Client: The target is the signal recognition particle 19 kDa protein from Thermococci, possibly just one domain of it: MGRFVVWPSELDSRLSRKYGRIVPRSIAVESPRVEEIVRAAEELKFKVIRVEEDKLNPRLSGIDEELRTFGMIVLESPYGKSKSLKLIAQKIREFRRRSA
The binder is a nanobody of 119 residues, and this is the starting design: QVQLVESGGGLVQAGGSLRLSCAASGSIPSINGRGWYRQAPGKQRELVAAITSKGRTDYADSVKGRFTISRDNAKNTVYLQMNSLKPGDTAVYYCNLRVFTEGRFLQYWGQGTQVTVSS

Co-folded model of the target and the binder:
Amino acid sequence: MGRFVVWPSELDSRLSRKYGRIVPRSIAVESPRVEEIVRAAEELKFKVIRVEEDKLNPRLSGIDEELRTFGMIVLESPYGKSKSLKLIAQKIREFRRRSA
Amino acid sequence: QVQLVESGGGLVQAGGSLRLSCAASGSIPSINGRGWYRQAPGKQRELVAAITSKGRTDYADSVKGRFTISRDNAKNTVYLQMNSLKPGDTAVYYCNLRVFTEGRFLQYWGQGTQVTVSS
């Protein structure tokens, strides 16, 4: 089990890797929200340790306001951070398809 | 445990205004955030406006400058002031309450209130 910080910007398809996107753009999601990430994590049986909706990734300092994706989540997962984020992004895509 | 009751929806002419309210009642844990979402027929539910416990606001691009989210913490109520309404704003509007308690992030949703904007 590994514990790590997730910033929503790390799976945001609107952002370049320079601004901290970790997930490939083809898997990323547009404007992911804290509530979507937490729900995805819970369905994947990851542990949600902490949620801070008002924190901003320092890498977004100075970016256009519309691209500032607030939030910080601390997760515990049996996988590394990169793989966990890919799984979360895929789950969020599933949620959004079911909402259509 | 938590109940959300929306009010203020209805039929309005394009260019008009409406004010939605959402009162929260019951055993309310520490609130992480509140918001308004909307869903038109055949479309997915989308965020309209959100406000966090520290008062930071966020808006969908399509409503910026026209809609304003606000809250009254003493009344456990969140509001959505909708100005310059367009037919594309027609949808069921749902209020949302987000809490983090006992290691769990929970979302509560209202039943929705219809907003119809005629041209």
């Amino acid at each position: 089990m590994g514990r790590f910080v997730v910033w929503p910007s790390e799976l945001d398809s609107r952002l370049s890797r320079k601004y901290g996107r970790i997930v490939p753009r083809s898997i990323a999601v547009e404007s992911p929200r804290v509530e979507e990430i937490v729900r995805a994590a819970e369905e994947l049986k990851f542990k949600v340790i902490r949620v801070e909706e008002d924190k901003l990734n320092p890498r977004l300092s100075g970016i256009d306001e519309e691209l500032r994706t607030f939030g910080m989540i601390v997760l515990e997962s049996p996988y590394g951070k990169s793989k966990s984020l890919k799984l979360i992004a895929q789950k969020i895509r599933e949620f959004r398809r079911r909402s259509a | 445990q938590v109940q959300l009751v929306e009010s203020g929806g209805g039929l309005v002419q394009a260019g008009g205004s409406l004010r939605l309210s959402c009162a929260a009642s019951g055993s309310i844990p520490s609130i992480n955030g509140r918001g308004w979402y909307r869903q038109a027929p055949g479309k997915q539910r989308e965020l309209v406006a959100a406000i966090t416990s520290k008062g930071r606001t966020d808006y969908a691009d399509s409503v910026k400058g026209r809609f304003t989210i606000s809250r009254d913490n003493a009344k456990n109520t969140v509001y959505l002031q909708m100005n310059s309404l367009k037919p594309g704003d027609t949808a069921v509007y749902y209020c949302n309450l987000r809490v983090f308690t006992e290691g769990r992030f929970l979302q509560y949703w209202g039943q929705g209130t219809q907003v119809t904007v005629s041209s």
Where does it sit on the target, and what is that site like?

Consultant: Residues are numbered sequentially along each chain, so antibody numbering schemes don't apply. The site centres on a target strand, Val48 to Val51, which is mostly hydrophobic. Around it lie acidic residues (Glu35, Glu53, Asp54), the aromatic Phe70 and the basic Arg33. In the starting pose, binder Phe100 and Phe105 in CDR3 cover the strand, while binder Arg98 forms a salt bridge with target Glu53. In CDR2, binder Thr52, Lys54 and Arg56 meet target Asp54, and binder Asp58 pairs with target Arg33. All of this is modelled: the structures and the rankings alike are computed estimates of interface quality, and no experiment stands behind them.

Client: Trial 1 is R98W, in CDR3. The binder's Arg98 holds that salt bridge with target Glu53. When comparing with the running best, here the starting design, does the R98W version have improved predicted binding?

Consultant: No, predicted binding declines, and the starting design stays the running best. The model finds no dependable placement for Trp98, so its contacts can't be read. A likely reason is that Trp has no positive charge to pair with Glu53.

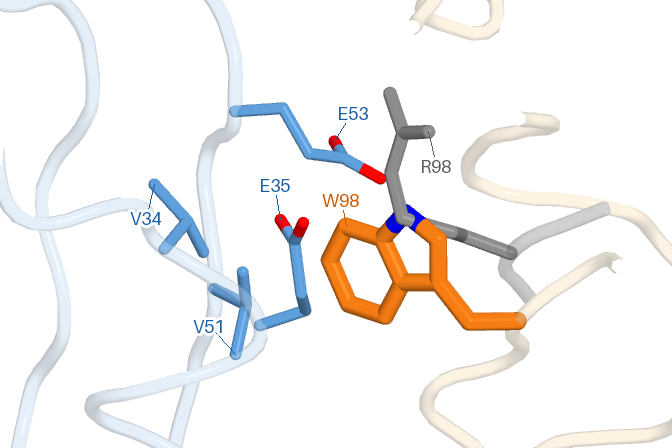
R98W in close-up, with the old side chain gray, the new one orange, and target residues Val34, Glu35, Val51 and Glu53 blue. The close-ups each come from a single predicted structure, whose polar contacts are dashed; only those that persist from model to model count as bonds in the text.

Client: Trial 2 is F105Y, also in CDR3. Phe105 packs against target Glu35, Val38 and Val51. Would the binder be expected to bind better or worse after it?

Consultant: Better, by prediction, so F105Y is carried forward. Tyr105 lies against target Val38, Val48 and Val51. Elsewhere, the side chain of binder Asn32 gains a hydrogen bond to the backbone of target Val51, while binder Tyr37 loses its hydrogen bond to target Glu35. Tyr keeps the aromatic ring and adds a polar hydroxyl, which may suit a greasy patch edged with charged residues.

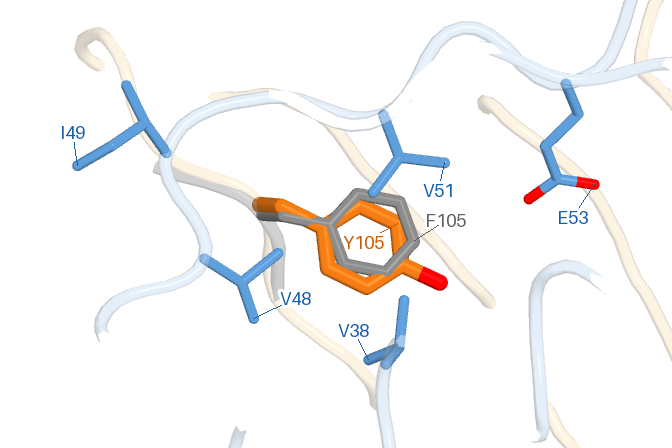
F105Y, with the old binder laid onto the new pose, near target residues Val38, Val48, Ile49, Val51 and Glu53.

Client: Trial 3 is T52N/Y59L, both in CDR2. Thr52 packs on target Glu53 and Asp54 and hydrogen-bonds to Asp54; the backbone of Tyr59 hydrogen-bonds to target Arg33. Statement: this pair would impair predicted recognition of the target. True?

Consultant: True, and by a large margin; the running best stands. Neither Asn52 nor Leu59 is placed reliably, so the contacts don't explain the drop. The two substitutions arrive together, and their shares can't be separated.

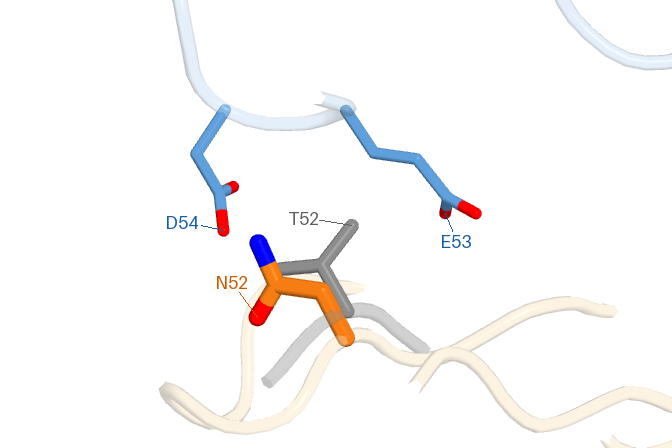
T52N, with the variant laid onto the earlier design's pose, near target residues Glu53 and Asp54.

Client: Trial 4 is N32V/S53N, in CDR1 and CDR2. The side chain of Asn32 hydrogen-bonds to the backbone of target Val51 and packs on Glu53, while Ser53 only grazes target Asp54. Is it correct to say that this variant outperforms the running best in predicted binding?

Consultant: Incorrect; it is predicted to underperform and is dropped. Val32 still packs on Glu53 but has lost the hydrogen bond, and Asn53 grazes Asp54 much as Ser53 did. Binder Phe100 picks up contacts with target Ile49 and Val51, without rescuing the ranking. Val's side chain can't hydrogen-bond, which may contribute, though the pair isn't tested apart.

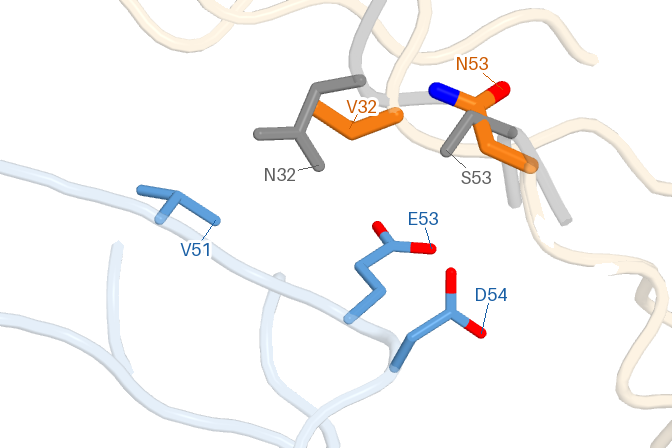
N32V/S53N near target residues Val51, Glu53 and Asp54.

Client: Trial 5 is R98Y, returning to the arginine that pairs with target Glu53. What consequence does it have for predicted binding?

Consultant: Binding becomes weaker in the prediction, so Arg98 stays. Tyr98 does reach Glu53, packing on it and forming a hydrogen bond, but the pose shifts and Asn32 loses both its contacts, with Val51 and Glu53. A neutral hydrogen bond is probably a poorer match for an acidic residue than a charged pair.

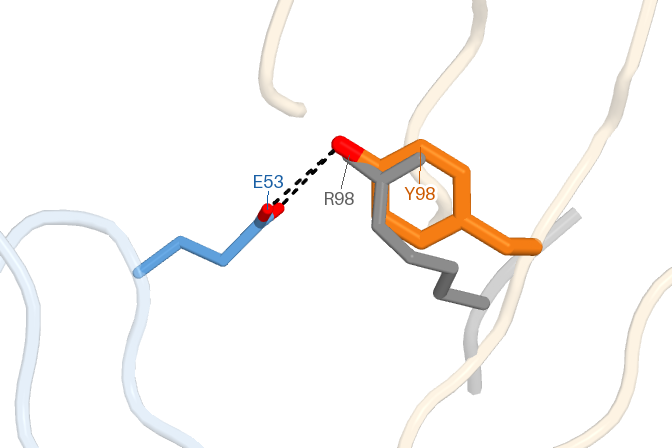
R98Y near target residue Glu53.

Client: Trial 6 is I31R/R56Y. Ile31, in CDR1, has no steady contact with the target. Arg56, in CDR2, forms a salt bridge with target Asp54, bonds to the backbone of Glu53 and packs on Phe70. Does the binder bind the target better with this pair, by prediction?

Consultant: Yes, better, and both substitutions join F105Y in the running best. Arg31 forms a salt bridge with target Glu52. Tyr56 gives up Arg56's polar contacts but still packs on Asp54 and Phe70. The pose shifts too: Tyr37 regains its hydrogen bond to Glu35, while Asn32 loses its contacts. An added charge pair and an aromatic partner for Phe70 may both help, but the credit can't be divided.

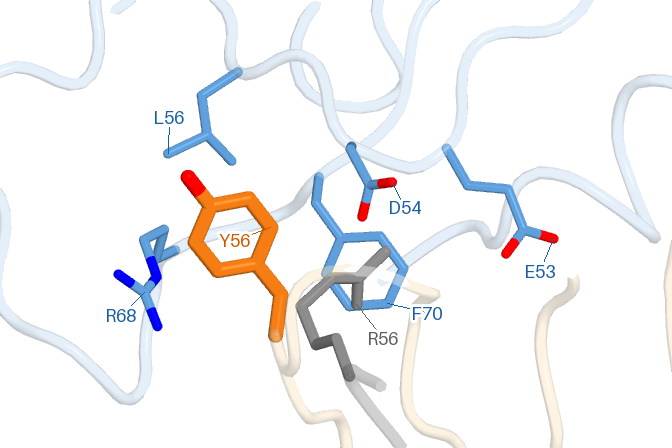
R56Y near target residues Glu53, Asp54, Leu56, Arg68 and Phe70.

Client: Trial 7 is T57P, in CDR2, where Thr57 makes only marginal contact with target Phe70. When comparing with the running best, is predicted binding improved?

Consultant: No, it is on a par, and the running best is kept. Pro57 has no steady contact with the target. With so little contact to lose, a flat result is unsurprising.

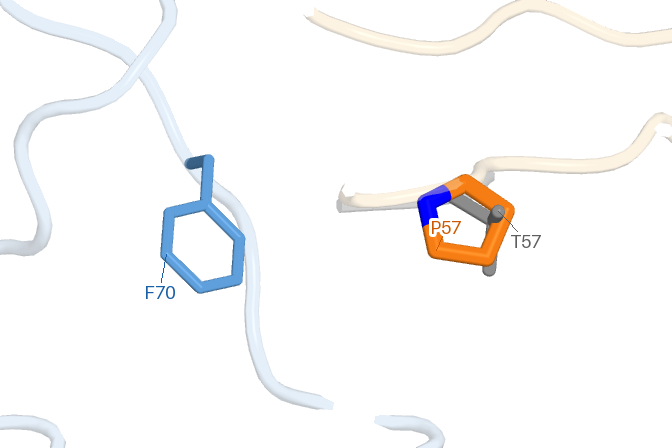
T57P near target residue Phe70.

Client: Trial 8 is K54D, in CDR2. Lys54 packs on target Asp54, and its backbone hydrogen-bonds to the same residue. Would the binder be expected to bind better or worse?

Consultant: Much worse, apparently, so Lys54 remains. The binder's new Asp54 has no reliable placement. The substitution swaps a positive charge for a negative one beside an acidic target residue, so repulsion is a reasonable inference.

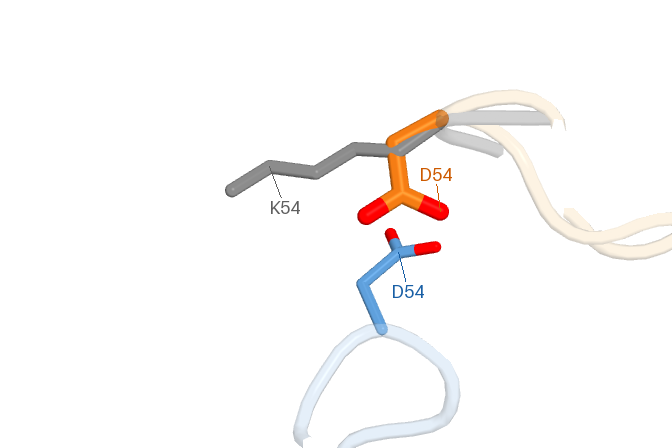
K54D, with the variant laid onto the earlier design's pose, near target residue Asp54.

Client: Trial 9 is R98Y/Y105F, both in CDR3. Arg98 holds its salt bridge with target Glu53. Tyr105 now packs on target Val34, Glu35, Val38 and Val51 and hydrogen-bonds to Glu53. Statement: the pair would impair predicted recognition. True?

Consultant: True, recognition would be severely impaired, and neither substitution is kept. Neither new side chain is placed with any confidence. Together they remove a charge and a hydroxyl that both engage Glu53, which may be why the loss is large, though their shares stay unknown.

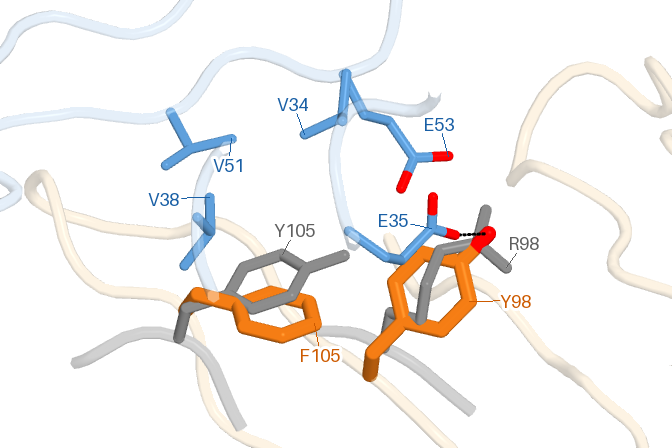
R98Y/Y105F near target residues Val34, Glu35, Val38, Val51 and Glu53.

Client: Trial 10 is R34W/Q107S. Arg34, in CDR1, has no steady target contact, and Gln107, in CDR3, only brushes target Glu35. Is it correct to say that this variant outperforms the running best in predicted binding?

Consultant: Incorrect; it is predicted to underperform badly, so both original residues stay. Trp34 and Ser107 can't be placed reliably. The contacts don't explain so large a drop, and the pair leaves open which substitution matters.

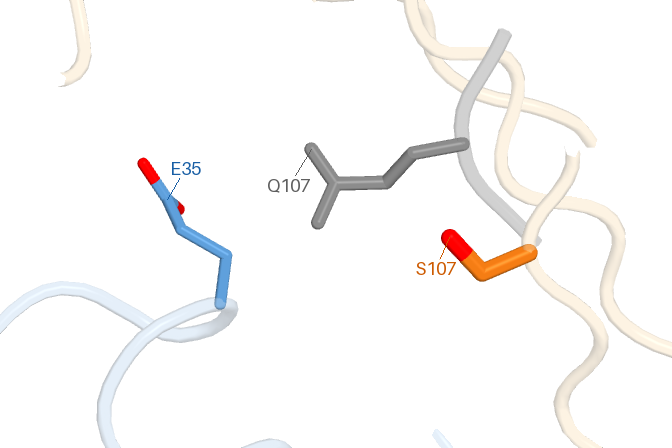
Q107S near target residue Glu35.

Client: Trial 11 is Y56E, in CDR2. Tyr56 packs on target Asp54 and Phe70. What consequence does it have for predicted binding?

Consultant: Binding becomes far weaker in the prediction, and Tyr56 is retained. Glu56 gets no trustworthy position. It would bring a negative charge towards Asp54 and offer no aromatic ring to Phe70, so either change could plausibly hurt.

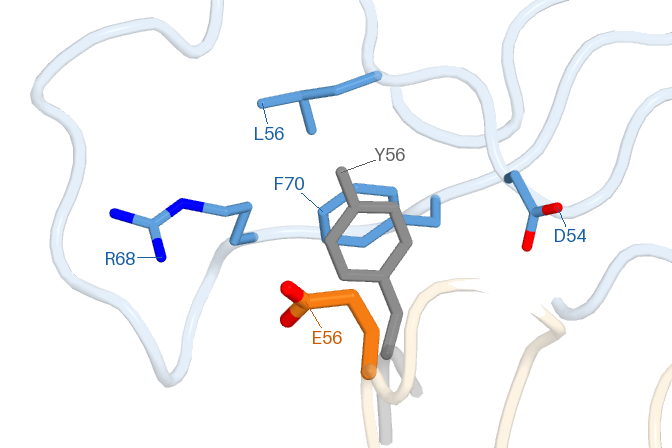
Y56E near target residues Asp54, Leu56, Arg68 and Phe70.

Client: Trial 12 is F100W, in CDR3. Phe100 packs on target Ile49, Arg50 and Val51. Does the binder bind better with it, by prediction?

Consultant: Yes, better, and F100W joins the running best. Trp100 keeps those three contacts and adds Val48, while the salt bridge from Arg31 to Glu52 disappears. The larger aromatic surface probably covers more of the strand.

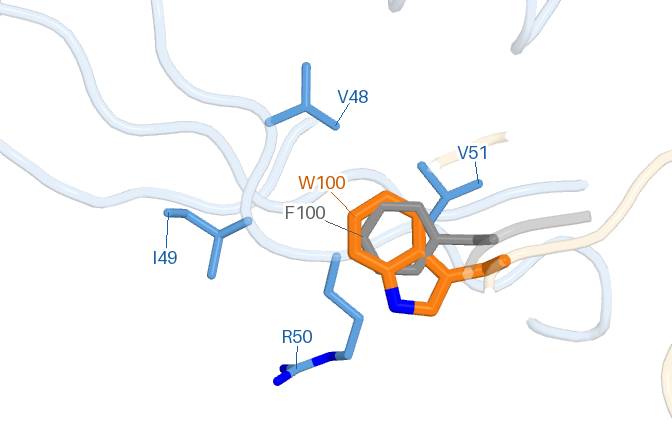
F100W near target residues Val48, Ile49, Arg50 and Val51.

Client: Trial 13 is A50Y, in CDR2, where Ala50 packs on target Phe70. When comparing with the running best, is predicted binding improved?

Consultant: No, it declines sharply, and Ala50 stays. Tyr50 has no dependable placement. Tyr is far bulkier than Ala, so crowding is the likely problem, even though an aromatic neighbour for Phe70 might sound attractive.

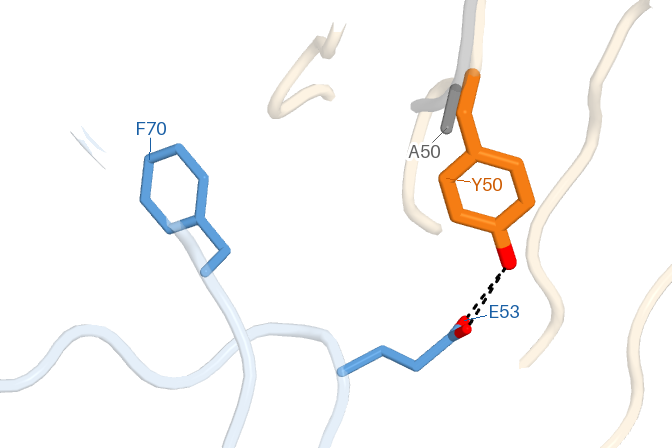
A50Y near target residues Glu53 and Phe70.

Client: Trial 14 is R98V. Arg98 now packs on target Glu53 as well as forming the salt bridge. Would predicted binding be better or worse?

Consultant: Far worse, so Arg98 is kept. Val98 can't be positioned reliably. It is short, uncharged and unable to hydrogen-bond through its side chain, so it has little to offer Glu53.

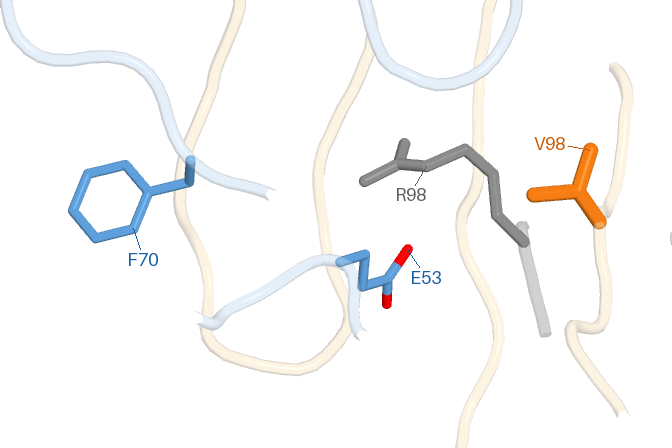
R98V near target residues Glu53 and Phe70.

Client: Trial 15 is R98K, which keeps a positive charge where Arg98 pairs with and packs on target Glu53. Statement: it would impair predicted recognition of the target. True?

Consultant: True, and the impairment is large; the running best is unchanged. Lys98 isn't placed reliably either. Positive charge alone therefore seems insufficient here. Arg has a larger, flatter charged group, which may matter, but no contacts are available to confirm that.

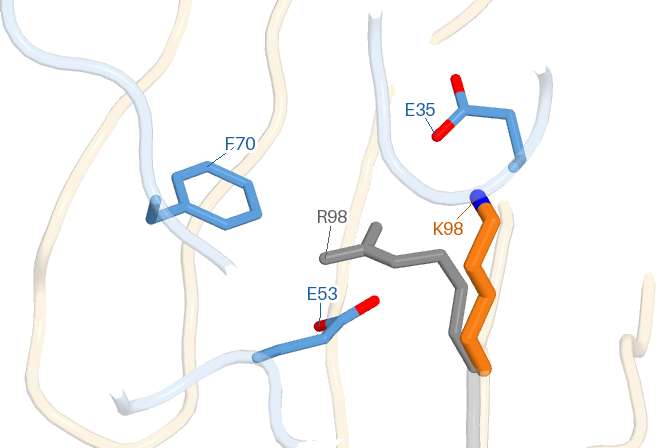
R98K, with the variant laid onto the earlier design's pose, near target residues Glu35, Glu53 and Phe70.

Client: Trial 16 is W100Y. Trp100 packs on target Val48, Ile49, Arg50 and Val51. Is it correct to say that the variant outperforms the running best in predicted binding?

Consultant: Incorrect; it is predicted to underperform, and Trp100 stays. Tyr100 packs on Val51 and Glu53 and gains a hydrogen bond to Asp54, and the Arg31 salt bridge with Glu52 returns. Contact with Val48, Ile49 and Arg50 is lost, however. The new polar contacts probably don't repay the lost cover over the strand.

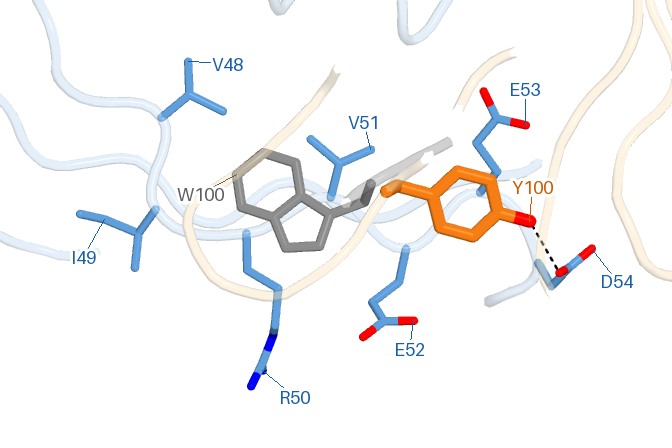
W100Y near target residues Val48, Ile49, Arg50, Val51, Glu52, Glu53 and Asp54.

Client: Trial 17 is A50V/K54Y, both in CDR2. Ala50 packs on target Phe70; Lys54 packs on target Asp54 and bonds to it through its backbone. What consequence does the pair have for predicted binding?

Consultant: Binding becomes much weaker in the prediction, and neither substitution is adopted. Both new side chains lack a reliable placement. Extra bulk at 50 and a lost positive charge at 54 are both plausible causes, but this trial can't separate them.

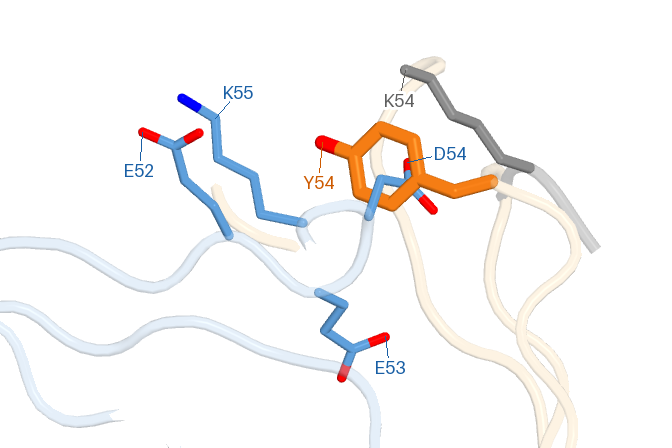
K54Y, with the variant laid onto the earlier design's pose, near target residues Glu52, Glu53, Asp54 and Lys55.

Client: Trial 18 is R98D, again replacing the arginine that pairs with target Glu53. Does the binder bind better with it, by prediction?

Consultant: No, far worse, and Arg98 remains. Asp98 isn't placed reliably. The substitution sets a negative charge near an acidic residue, so repulsion probably replaces attraction.

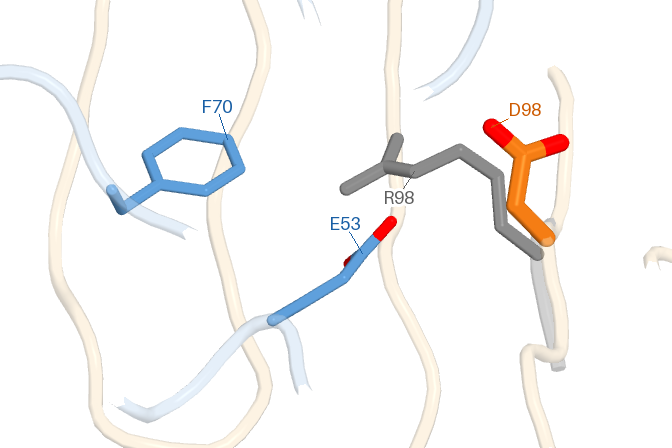
R98D, with the variant laid onto the earlier design's pose, near target residues Glu53 and Phe70.

Client: Trial 19 is P29S, in CDR1, where Pro29 has no steady contact with the target. When comparing with the running best, is predicted binding improved?

Consultant: No, it is on a par, and the running best is kept. Ser29 makes no steady contact either, which fits a position away from the interface.

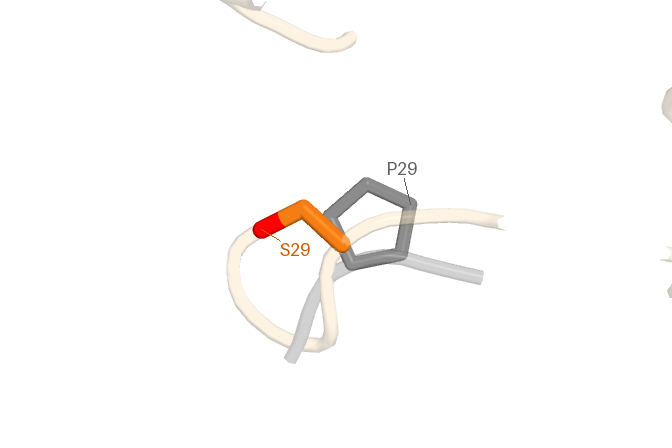
P29S, with no target residue close enough to be drawn.

Client: Which design is the overall best, then, and how does it compare with the start?

Consultant: It is the running best from trial 12, carrying I31R, R56Y, F100W and F105Y. It is predicted to bind far better than the starting design, though its modelled interface earns only moderate confidence. The full sequence is: QVQLVESGGGLVQAGGSLRLSCAASGSIPSRNGRGWYRQAPGKQRELVAAITSKGYTDYADSVKGRFTISRDNAKNTVYLQMNSLKPGDTAVYYCNLRVWTEGRYLQYWGQGTQVTVSS

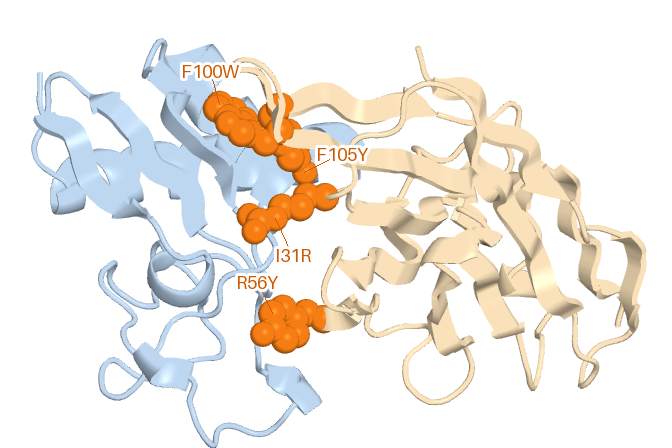
The whole final complex, target pale blue and binder pale orange, with the side chains that differ from the start as orange spheres.

Client: What does this target want from a binder?

Consultant: The predictions favor a broad aromatic residue at binder position 100, over the target strand Val48 to Val51: Trp ranks above both Phe and Tyr. At 105 they favor Tyr over Phe; in the final model it packs on Val34, Glu35, Val38 and Val51 and hydrogen-bonds to Glu53.

Position 98 calls for Arg, facing Glu53. Trp, Tyr, Val, Lys and Asp all rank lower, so neither a hydrogen bond nor a positive charge alone appears to be enough.

In CDR2, the predictions favor Lys at 54, beside target Asp54, and a small Ala at 50, near Phe70. Tyr at 56 also suits Phe70, though its gain came jointly with Arg31. Thr52 looks worth keeping, but it was changed only alongside Tyr59. The same caution covers Asn32, changed only with Ser53, and Arg34, changed only with Gln107.

What to avoid is acidic side chains facing Glu53 or Asp54, as at 54, 56 and 98, and a large side chain at 50. Positions 29 and 57 look tolerant of the single changes tried, so they offer freedom but little predicted gain.